# Substitutions in a minibinder against a Pithovirus leucine-rich repeat protein

A tyrosine on a helix, flanked by leucines and charged side chains, marked the site studied on the leucine-rich repeat protein of Pithovirus LCPAC101. A 76-residue minibinder was modelled against it through two helices. All structures and outcomes came from prediction, and none was measured in an assay.

Target sequence, possibly one domain of the protein: MDIADSQLDSNIVDDMFIEVCKNLDFDNLLNLQLLSKYNKYLIRKTKWSHTDVKLKNNTDINDKVIYLATNFNFMKYNLNGCYDITDESVEMLSNVHSSKLLECYRITDKSVKMLGNVHSLNLSGCDKITDEILKTLRDKGVIIDK

Starting binder: NSGLSDEEIEKKKEEIEEKMDKLDKATLTKQLGLGIQFEQTKDKKEKKRIKDKKDKAENAYVKKVLEYQKQLDELD

Modelled complex:
């Protein structure tokens, strides 16, 4: 009885918390996950299909992408103009829904070949990506702007 | 690492997790304080300076978390 009631209450609280969090932007989610172990666990476990992770280029951009990709389940990354981003961090985005990589000059076929399960990619201005890889990804159904 | 018992490994993991908890609390406190300062000022130059401090604190947090996660991975 008490275990069953506790399980039900916990699931209801989790669902309500997540519904409130769906109205928060990326920065608010990052702060909220620091507030408690409960928040940290749920926010990091939850798939955020509508939150746009928009980052600006800086010398720490690769660490930030690796941190986000390994600790959270954000589905939409906007890295346009992040010209310091490299293959190491982009490889971590293989499970996202979409990634905008406009003018990310350093990424190569090495990372982009890993993105065959992504729904859409913006690779405009990524000059190190070969037509062979673009064809391979398009054959897998990836929508690519180049 | 090499030669550690299961009990010693779990104790080290607990110590790292405690440090991560302290890092979370310290970072949140700093971000909330800077957030209050950001909302209280109307000067654009000062708002930018506060935003830069918030960004620097976030970058430092990220680097430290990655270091702790590497330490945890090495104990597995």
């Amino acid at each position: 009885m008490d275990i069953a009631d506790s399980q039900l209450d916990s699931n209801i609280v989790d669902d309500m918390f997540i519904e409130v969090c769906k109205n928060l932007d990326f920065d608010n989610l990052l702060n909220l996950q620091l507030l408690s172990k409960y928040n940290k666990y749920l926010i990091r476990k939850t798939k955020w299909s509508h939150t746009d992770v928009k980052l600006k280029n800086n010398t720490d951009i690769n660490d930030k992408v690796i941190y986000l990709a390994t600790n959270f389940n954000f589905m939409k990354y906007n890295l346009n103009g992040c010209y310091d981003i490299t293959d190491e961090s982009v490889e971590m985005l293989s499970n996202v829904h979409s990634s905008k990589l406009l003018e990310c000059y350093r990424i190569t076929d090495k990372s982009v070949k890993m993105l065959g399960n992504v729904h859409s990619l913006n690779l405009s201005g990524c000059d190190k990506i070969t037509d062979e890889i673009l064809k391979t990804l398009r054959d897998k159904g990836v929508i690519i702007d180049k | 690492n090499s030669g550690l018992s299961d009990e010693e490994i779990e104790k080290k993991k607990e110590e790292i997790e405690e440090k991560m908890d302290k890092l979370d609390k310290a970072t949140l406190t700093k971000q909330l304080g800077l957030g209050i300062q950001f909302e209280q000022t109307k000067d654009k130059k000062e708002k930018k300076r506060i935003k830069d401090k918030k960004d620097k604190a976030e970058n430092a947090y990220v680097k430290k978390v990655l270091e702790y996660q590497k330490q945890l991975d090495e104990l597995d």

Each design was made from, and compared with, the baseline, meaning the best design up to that point. Residues belong to the binder unless identified as the target's.

## Design 1: p.Tyr61Ser/p.Leu66Met

On the second helix, Tyr61 lay against target Leu34 and Tyr67, and Leu66 against target Asp63 and Tyr67. Computed binding went down sharply. The complex could not be modelled reliably; loss of the aromatic ring was a plausible, though unisolated, cause.

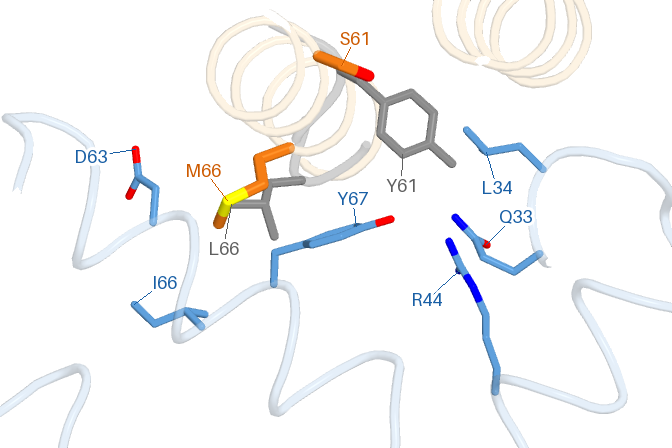
Substitutions p.Tyr61Ser/p.Leu66Met near target Leu34, Asp63 and Tyr67, with old side chains gray, new ones orange and target residues blue. Dashes in these pictures mark polar contacts in a single prediction; the discussion ignores those that don't recur across predictions.

## Design 2: p.Met20Asp/p.Glu58Leu

Met20, on the first helix, grazed target Lys40, while Glu58, on the second, formed a salt bridge with target Lys64. Computed binding was essentially unchanged, and the baseline stood. Asp20 paired with target Lys40, and Leu58 rested against target Leu30 and Lys64. The new contacts may have offset the lost bridge.

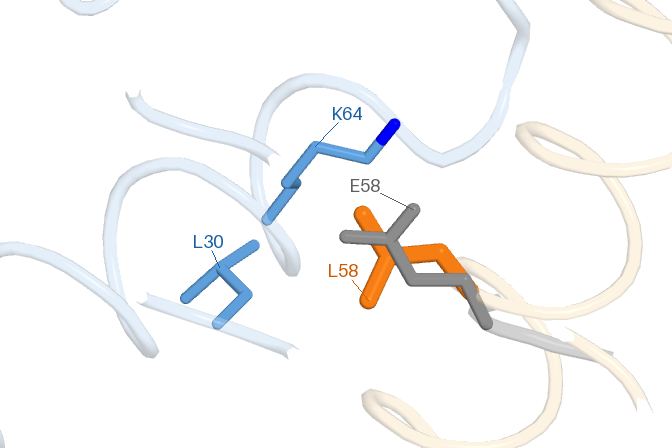
Substitution p.Glu58Leu beside target Leu30 and Lys64.

## Design 3: p.Met20Glu/p.Gln69Tyr

Met20 again started in marginal contact with target Lys40; Gln69, on the second helix, hydrogen-bonded to target Asn71. The calculation favored this pair, which became the baseline. Glu20 formed a salt bridge with target Lys40, and Tyr69 hydrogen-bonded to target Arg44. Elsewhere, Asp52 and Asn59 engaged target Lys56 and Lys64, respectively, while Asp21 lost its bridge to target Lys37. Either the added charge or tyrosine's longer reach could have helped.

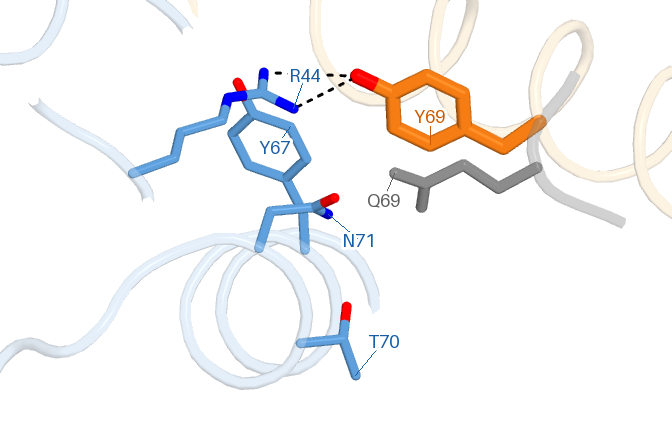
Substitution p.Gln69Tyr among target Arg44, Tyr67 and Asn71.

## Design 4: p.Asp55Leu/p.Lys63Tyr

Both positions lay on the second helix, where Asp55 paired with target Lys56 and Lys63 brushed target Asp60. Computed binding went down. Leu55 only skimmed target Lys64 and Tyr63 found no lasting partner, so a salt bridge had apparently been surrendered for little return.

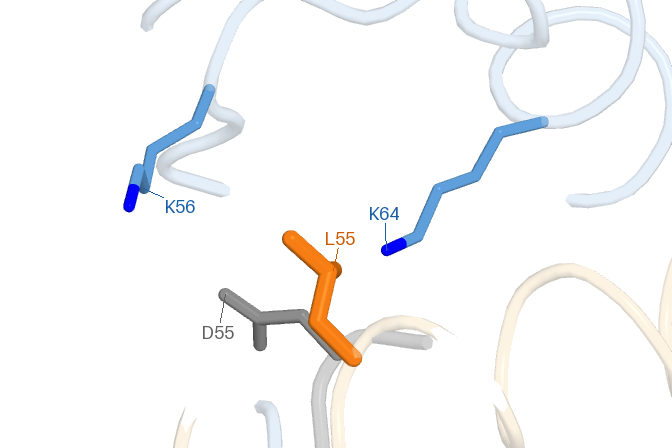
Substitution p.Asp55Leu near target Lys56 and Lys64.

## Design 5: p.Glu58Lys

Glu58 lay against target Leu30 and bridged to target Lys64, but also sat near the like-charged target Asp27. Reversing its charge was strongly disfavored by the calculation. No dependable binding arrangement emerged. Lysine probably replaced attraction to target Lys64 with repulsion, outweighing any benefit near the aspartate.

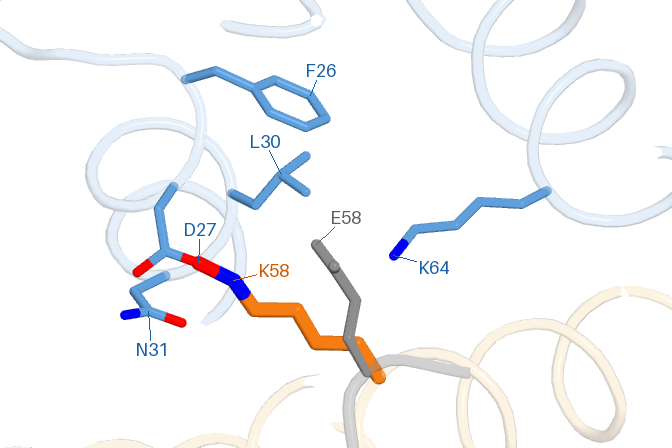
Substitution p.Glu58Lys among target Asp27, Leu30 and Lys64.

## Design 6: p.Asp24Tyr

From the first helix, Asp24 touched target Leu34 and formed a salt bridge with target Lys40. With tyrosine there, computed binding fell steeply, and the binder's placement became uncertain. The site probably needed a compact acid, which a bulky neutral ring could not imitate.

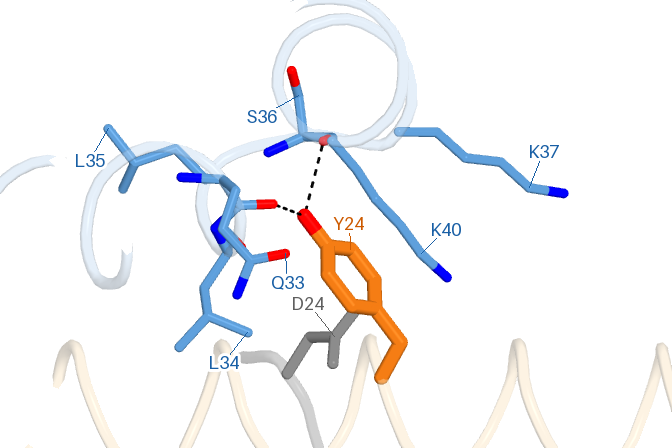
Substitution p.Asp24Tyr near target Leu34, Lys37 and Lys40.

## Design 7: p.Thr27Asp/p.Tyr61Leu

Thr27 and Tyr61 met target Leu34 from different helices. The calculation heavily disfavored replacing them together and gave no trustworthy complex. A charge beside that hydrophobic residue, removal of the ring, or both may have disrupted the packing.

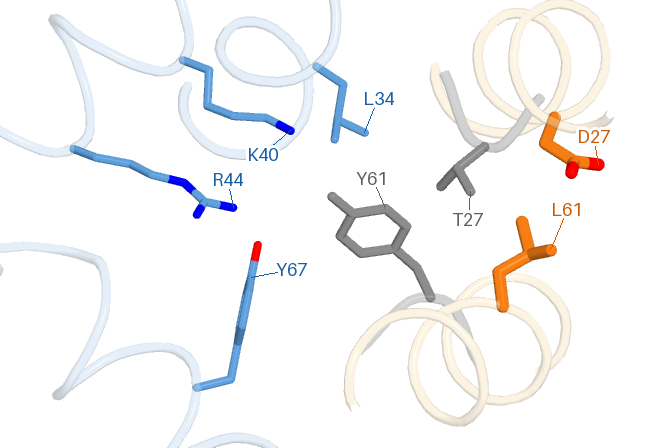
Substitutions p.Thr27Asp/p.Tyr61Leu, overlaid on the baseline's pose, near target Leu34 and Tyr67.

## Design 8: p.Glu58Gln

Glu58 still sat by target Leu30, between the opposite charges of target Asp27 and Lys64. Computed binding went up, and glutamine was carried forward. Gln58 kept the packing and hydrogen-bonded to both charged residues, although Asp55 now lay near target Asp27. An amide both donates and accepts hydrogen bonds, which probably let it satisfy each neighbor without repelling either.

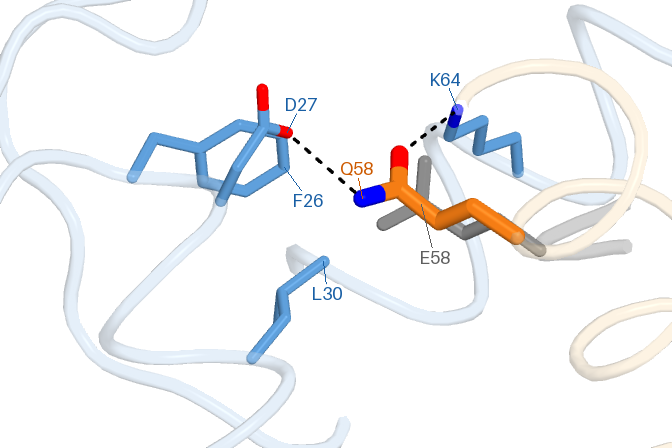
Substitution p.Glu58Gln among target Asp27, Leu30 and Lys64.

## Design 9: p.Asn59Pro/p.Val65Ile

Along the second helix, Asn59 hydrogen-bonded to target Lys64 and Val65 leaned on target Tyr67. A large drop in computed binding followed, leaving no reliable model of the interface. Proline lacks a backbone hydrogen-bond donor and may have distorted the helix, though the isoleucine could also have contributed.

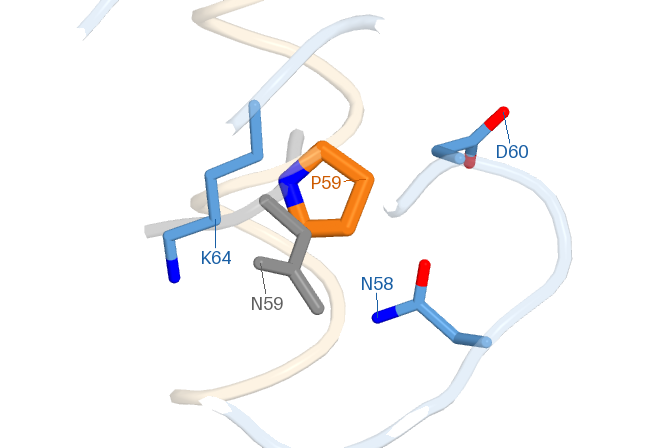
Substitution p.Asn59Pro near target Asn58, Asp60 and Lys64.

## Design 10: p.Asn59Leu/p.Tyr61Phe

Asn59 supplied a hydrogen bond to target Lys64, and Tyr61 contacted target Leu34. This design was strongly disfavored by the calculation. Leu59 lay against target Asn58 and Lys64, Phe61 reached target Leu34 and Tyr67, and Gln58 lost its bond to target Asp27. The added hydrophobic contact apparently did not compensate for the missing polar groups.

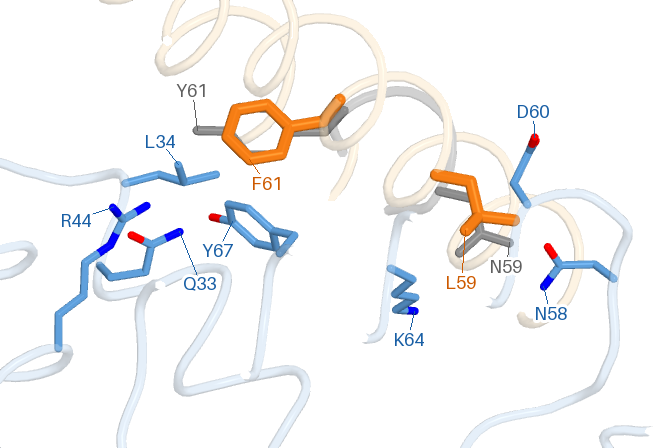
Substitutions p.Asn59Leu/p.Tyr61Phe near target Leu34, Asn58, Lys64 and Tyr67.

## Design 11: p.Leu66Phe

Leu66 nestled against target Asp63 and Tyr67. Enlarging it lowered computed binding. Phe66 kept target Asp63 but exchanged target Tyr67 for target Ile66, while Lys63 gained a salt bridge to target Asp60. Leucine's shape probably fitted the target tyrosine better.

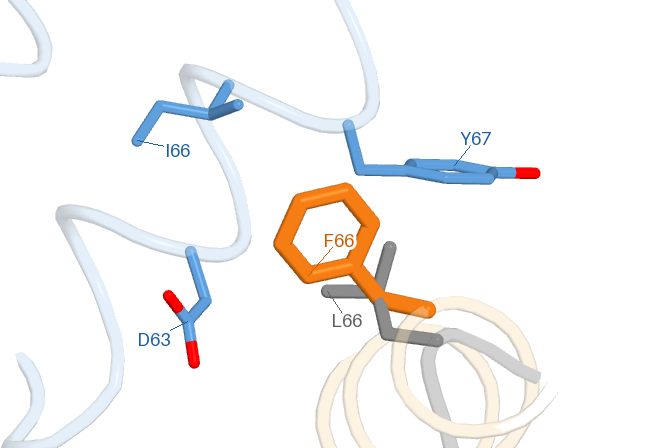
Substitution p.Leu66Phe beside target Asp63, Ile66 and Tyr67.

## Design 12: p.Glu20Met/p.Gln58Asp

Glu20 paired with target Lys40, while Gln58 linked target Asp27 and Lys64 and touched target Leu30. The calculation disfavored the combination. Met20 made no persistent contact, and Asp58 had only a salt bridge to target Lys64; Asn59 also lost its bond to that lysine. Both the missing acid at 20 and the shorter, charged side chain at 58 may have mattered.

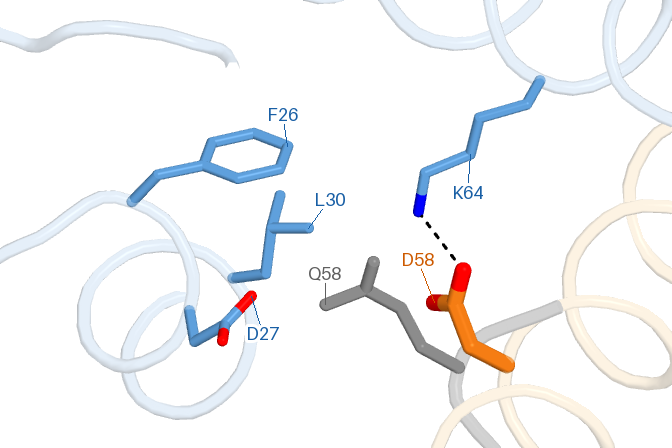
Substitution p.Gln58Asp among target Asp27, Leu30 and Lys64.

## Design 13: p.Leu28Val/p.Tyr61Phe

Leu28, on the first helix, covered target Asn31, Leu34 and Leu35, with Tyr61 also against target Leu34. Computed binding went down markedly. Val28 no longer reached target Asn31, Phe61 added contact with target Tyr67, and Gln58 lost its bond to target Asp27. That loss had also accompanied Phe61 in design 10, suggesting a role for the tyrosine hydroxyl that neither design isolated.

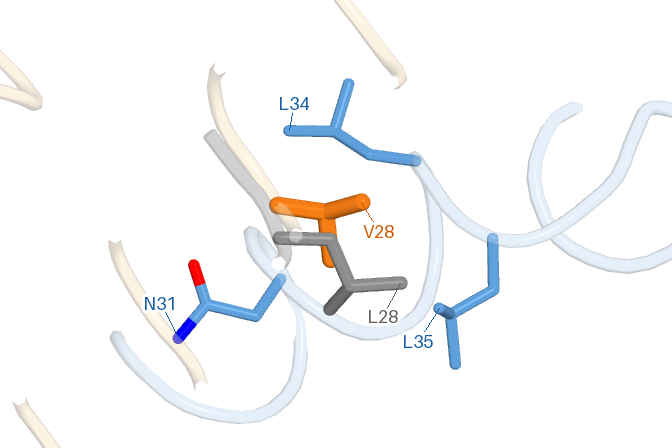
Substitution p.Leu28Val beside target Asn31, Leu34 and Leu35.

## Design 14: p.Tyr69Glu

Tyr69 hydrogen-bonded to target Arg44 and rested on target Tyr67. Glutamate was disfavored by the calculation. Despite a charge complementary to the arginine, Glu69 held no stable contact, suggesting that the ring's reach and packing counted for more.

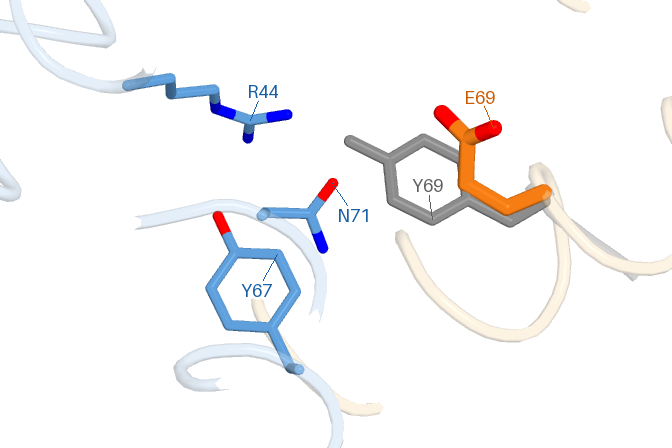
Substitution p.Tyr69Glu near target Arg44, Tyr67 and Asn71.

## Design 15: p.Val62Trp

Val62 sat against target Tyr67 from the second helix. Tryptophan sent computed binding far down. Trp62 spread across target Leu30, Lys64, Tyr67 and Leu68, but Lys51 and Asp52 lost their salt bridges to target Asp27 and Lys56, respectively. The large ring probably shifted the binder, gaining local contact at the expense of the wider fit.

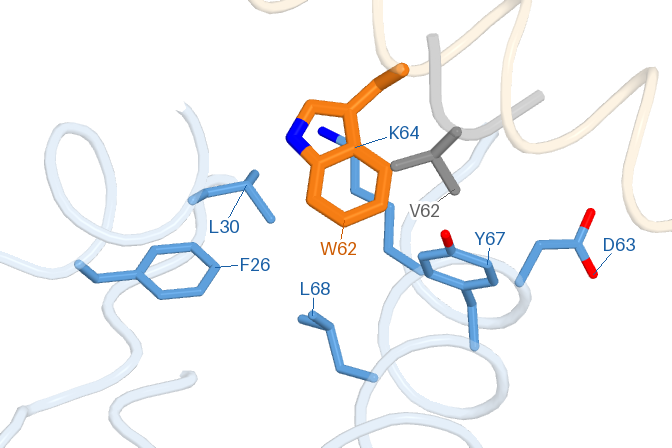
Substitution p.Val62Trp among target Leu30, Lys64, Tyr67 and Leu68.

## Design 16: p.Val62Ile/p.Val65Glu

Both valines contacted target Tyr67. Computed binding declined when they were replaced. The new residues kept that contact, with Ile62 also touching target Lys64 and Glu65 bridging to target Arg44. However, Leu28 lost contact with target Asn31 and Gln58 lost packing against target Lys64, so the larger side chains may have slightly unseated the helices.

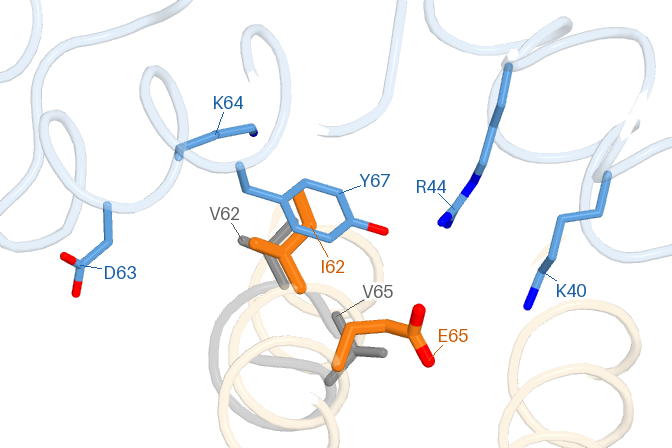
Substitutions p.Val62Ile/p.Val65Glu near target Arg44, Lys64 and Tyr67.

## Design 17: p.Lys25Asn/p.Tyr69Leu

Lys25, on the first helix, had no regular target partner, whereas Tyr69 engaged target Arg44 and Tyr67. The calculation disfavored this pair by a wide margin. Asn25 remained unengaged, and Leu69 merely grazed target Asn71. Losing the tyrosine's contacts was the likelier cause, although asparagine may also have weakened the helix.

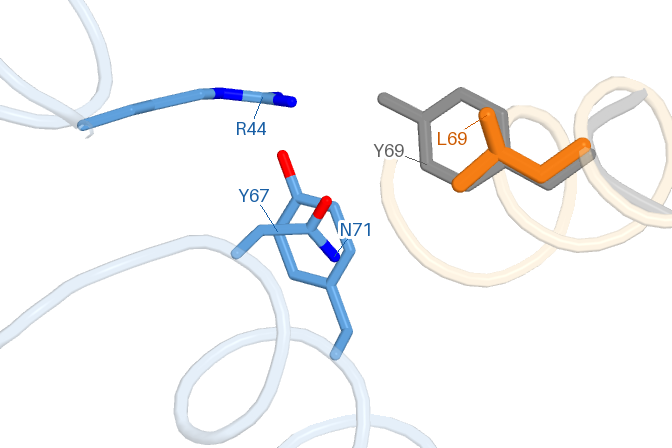
Substitution p.Tyr69Leu near target Arg44, Tyr67 and Asn71.

## Design 18: p.Thr27His/p.Glu39Lys

On the first helix, Thr27 touched target Leu34, while Glu39 made no sustained target contact. Computed binding dropped substantially. His27 still met target Leu34 and Lys39 stayed free, but Gln58 lost contact with target Asp27 and Leu30. Crowding by histidine was possible, though the contacts did not clearly explain so large a fall.

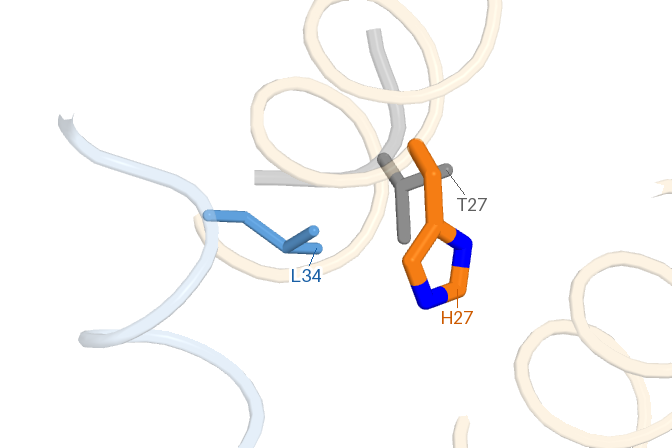
Substitution p.Thr27His beside target Leu34.

## Design 19: p.Glu17Asp/p.Lys63Gln

Glu17, on the first helix, lacked a consistent partner, and Lys63 only brushed target Asp60. Computed binding rose, and both substitutions were retained. Asp17 formed a salt bridge with target Lys37, while Gln63 lay against target Asp60 and hydrogen-bonded to target Asp63. Shorter side chains may have placed their polar groups better, but their separate contributions were unresolved.

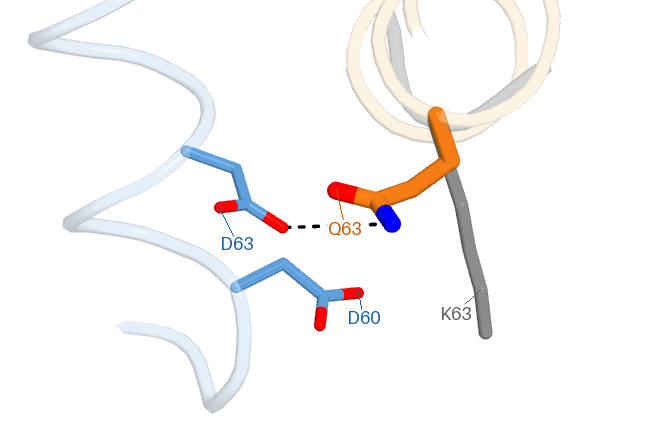
Substitution p.Lys63Gln beside target Asp60 and Asp63.

## Final design and target preferences

Design 19 was the best overall, carrying p.Glu17Asp/p.Met20Glu/p.Glu58Gln/p.Lys63Gln/p.Gln69Tyr. Its interface was modelled with confidence, and its computed binding was far above that of the starting binder.

Final binder: NSGLSDEEIEKKKEEIDEKEDKLDKATLTKQLGLGIQFEQTKDKKEKKRIKDKKDKAQNAYVQKVLEYYKQLDELD

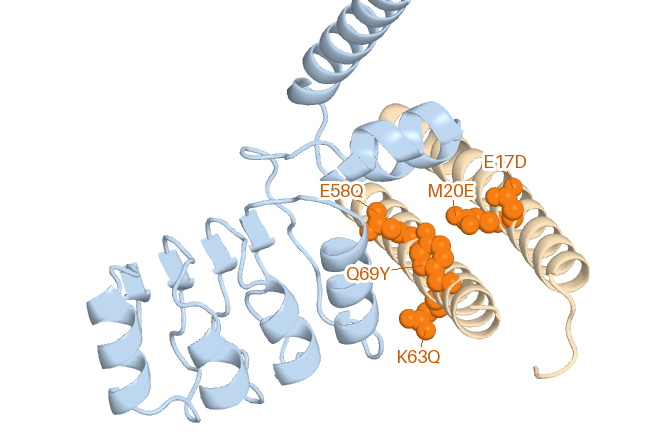
The final complex, with the target pale blue, the binder pale orange and side chains differing from the start as orange spheres.

The predictions favored a snug, largely hydrophobic center. Thr27, Leu28 and Tyr61 surrounded target Leu34, while Val62, Val65 and Leu66 fitted against target Tyr67. Tyr69 added ring packing there and a hydrogen bond to target Arg44. Every design that replaced Tyr61 was strongly disfavored, although each carried a second substitution.

Around this center, the calculation favored acids facing the target's lysines: Asp17 and Asp21 at target Lys37, Glu20 and Asp24 at target Lys40, and Asp52 and Asp55 at target Lys56. Between target Asp27 and Lys64, neutral glutamine at 58 was preferred to either charge, and the amides of Asn59 and Gln63 supplied further hydrogen bonds.

The predictions argued against bulky rings at 24, 62 and 66, positive charge at 58, loss of the tyrosine at 69 and, less certainly, proline at 59. Extra contacts were generally disfavored when they came at the cost of the existing fit.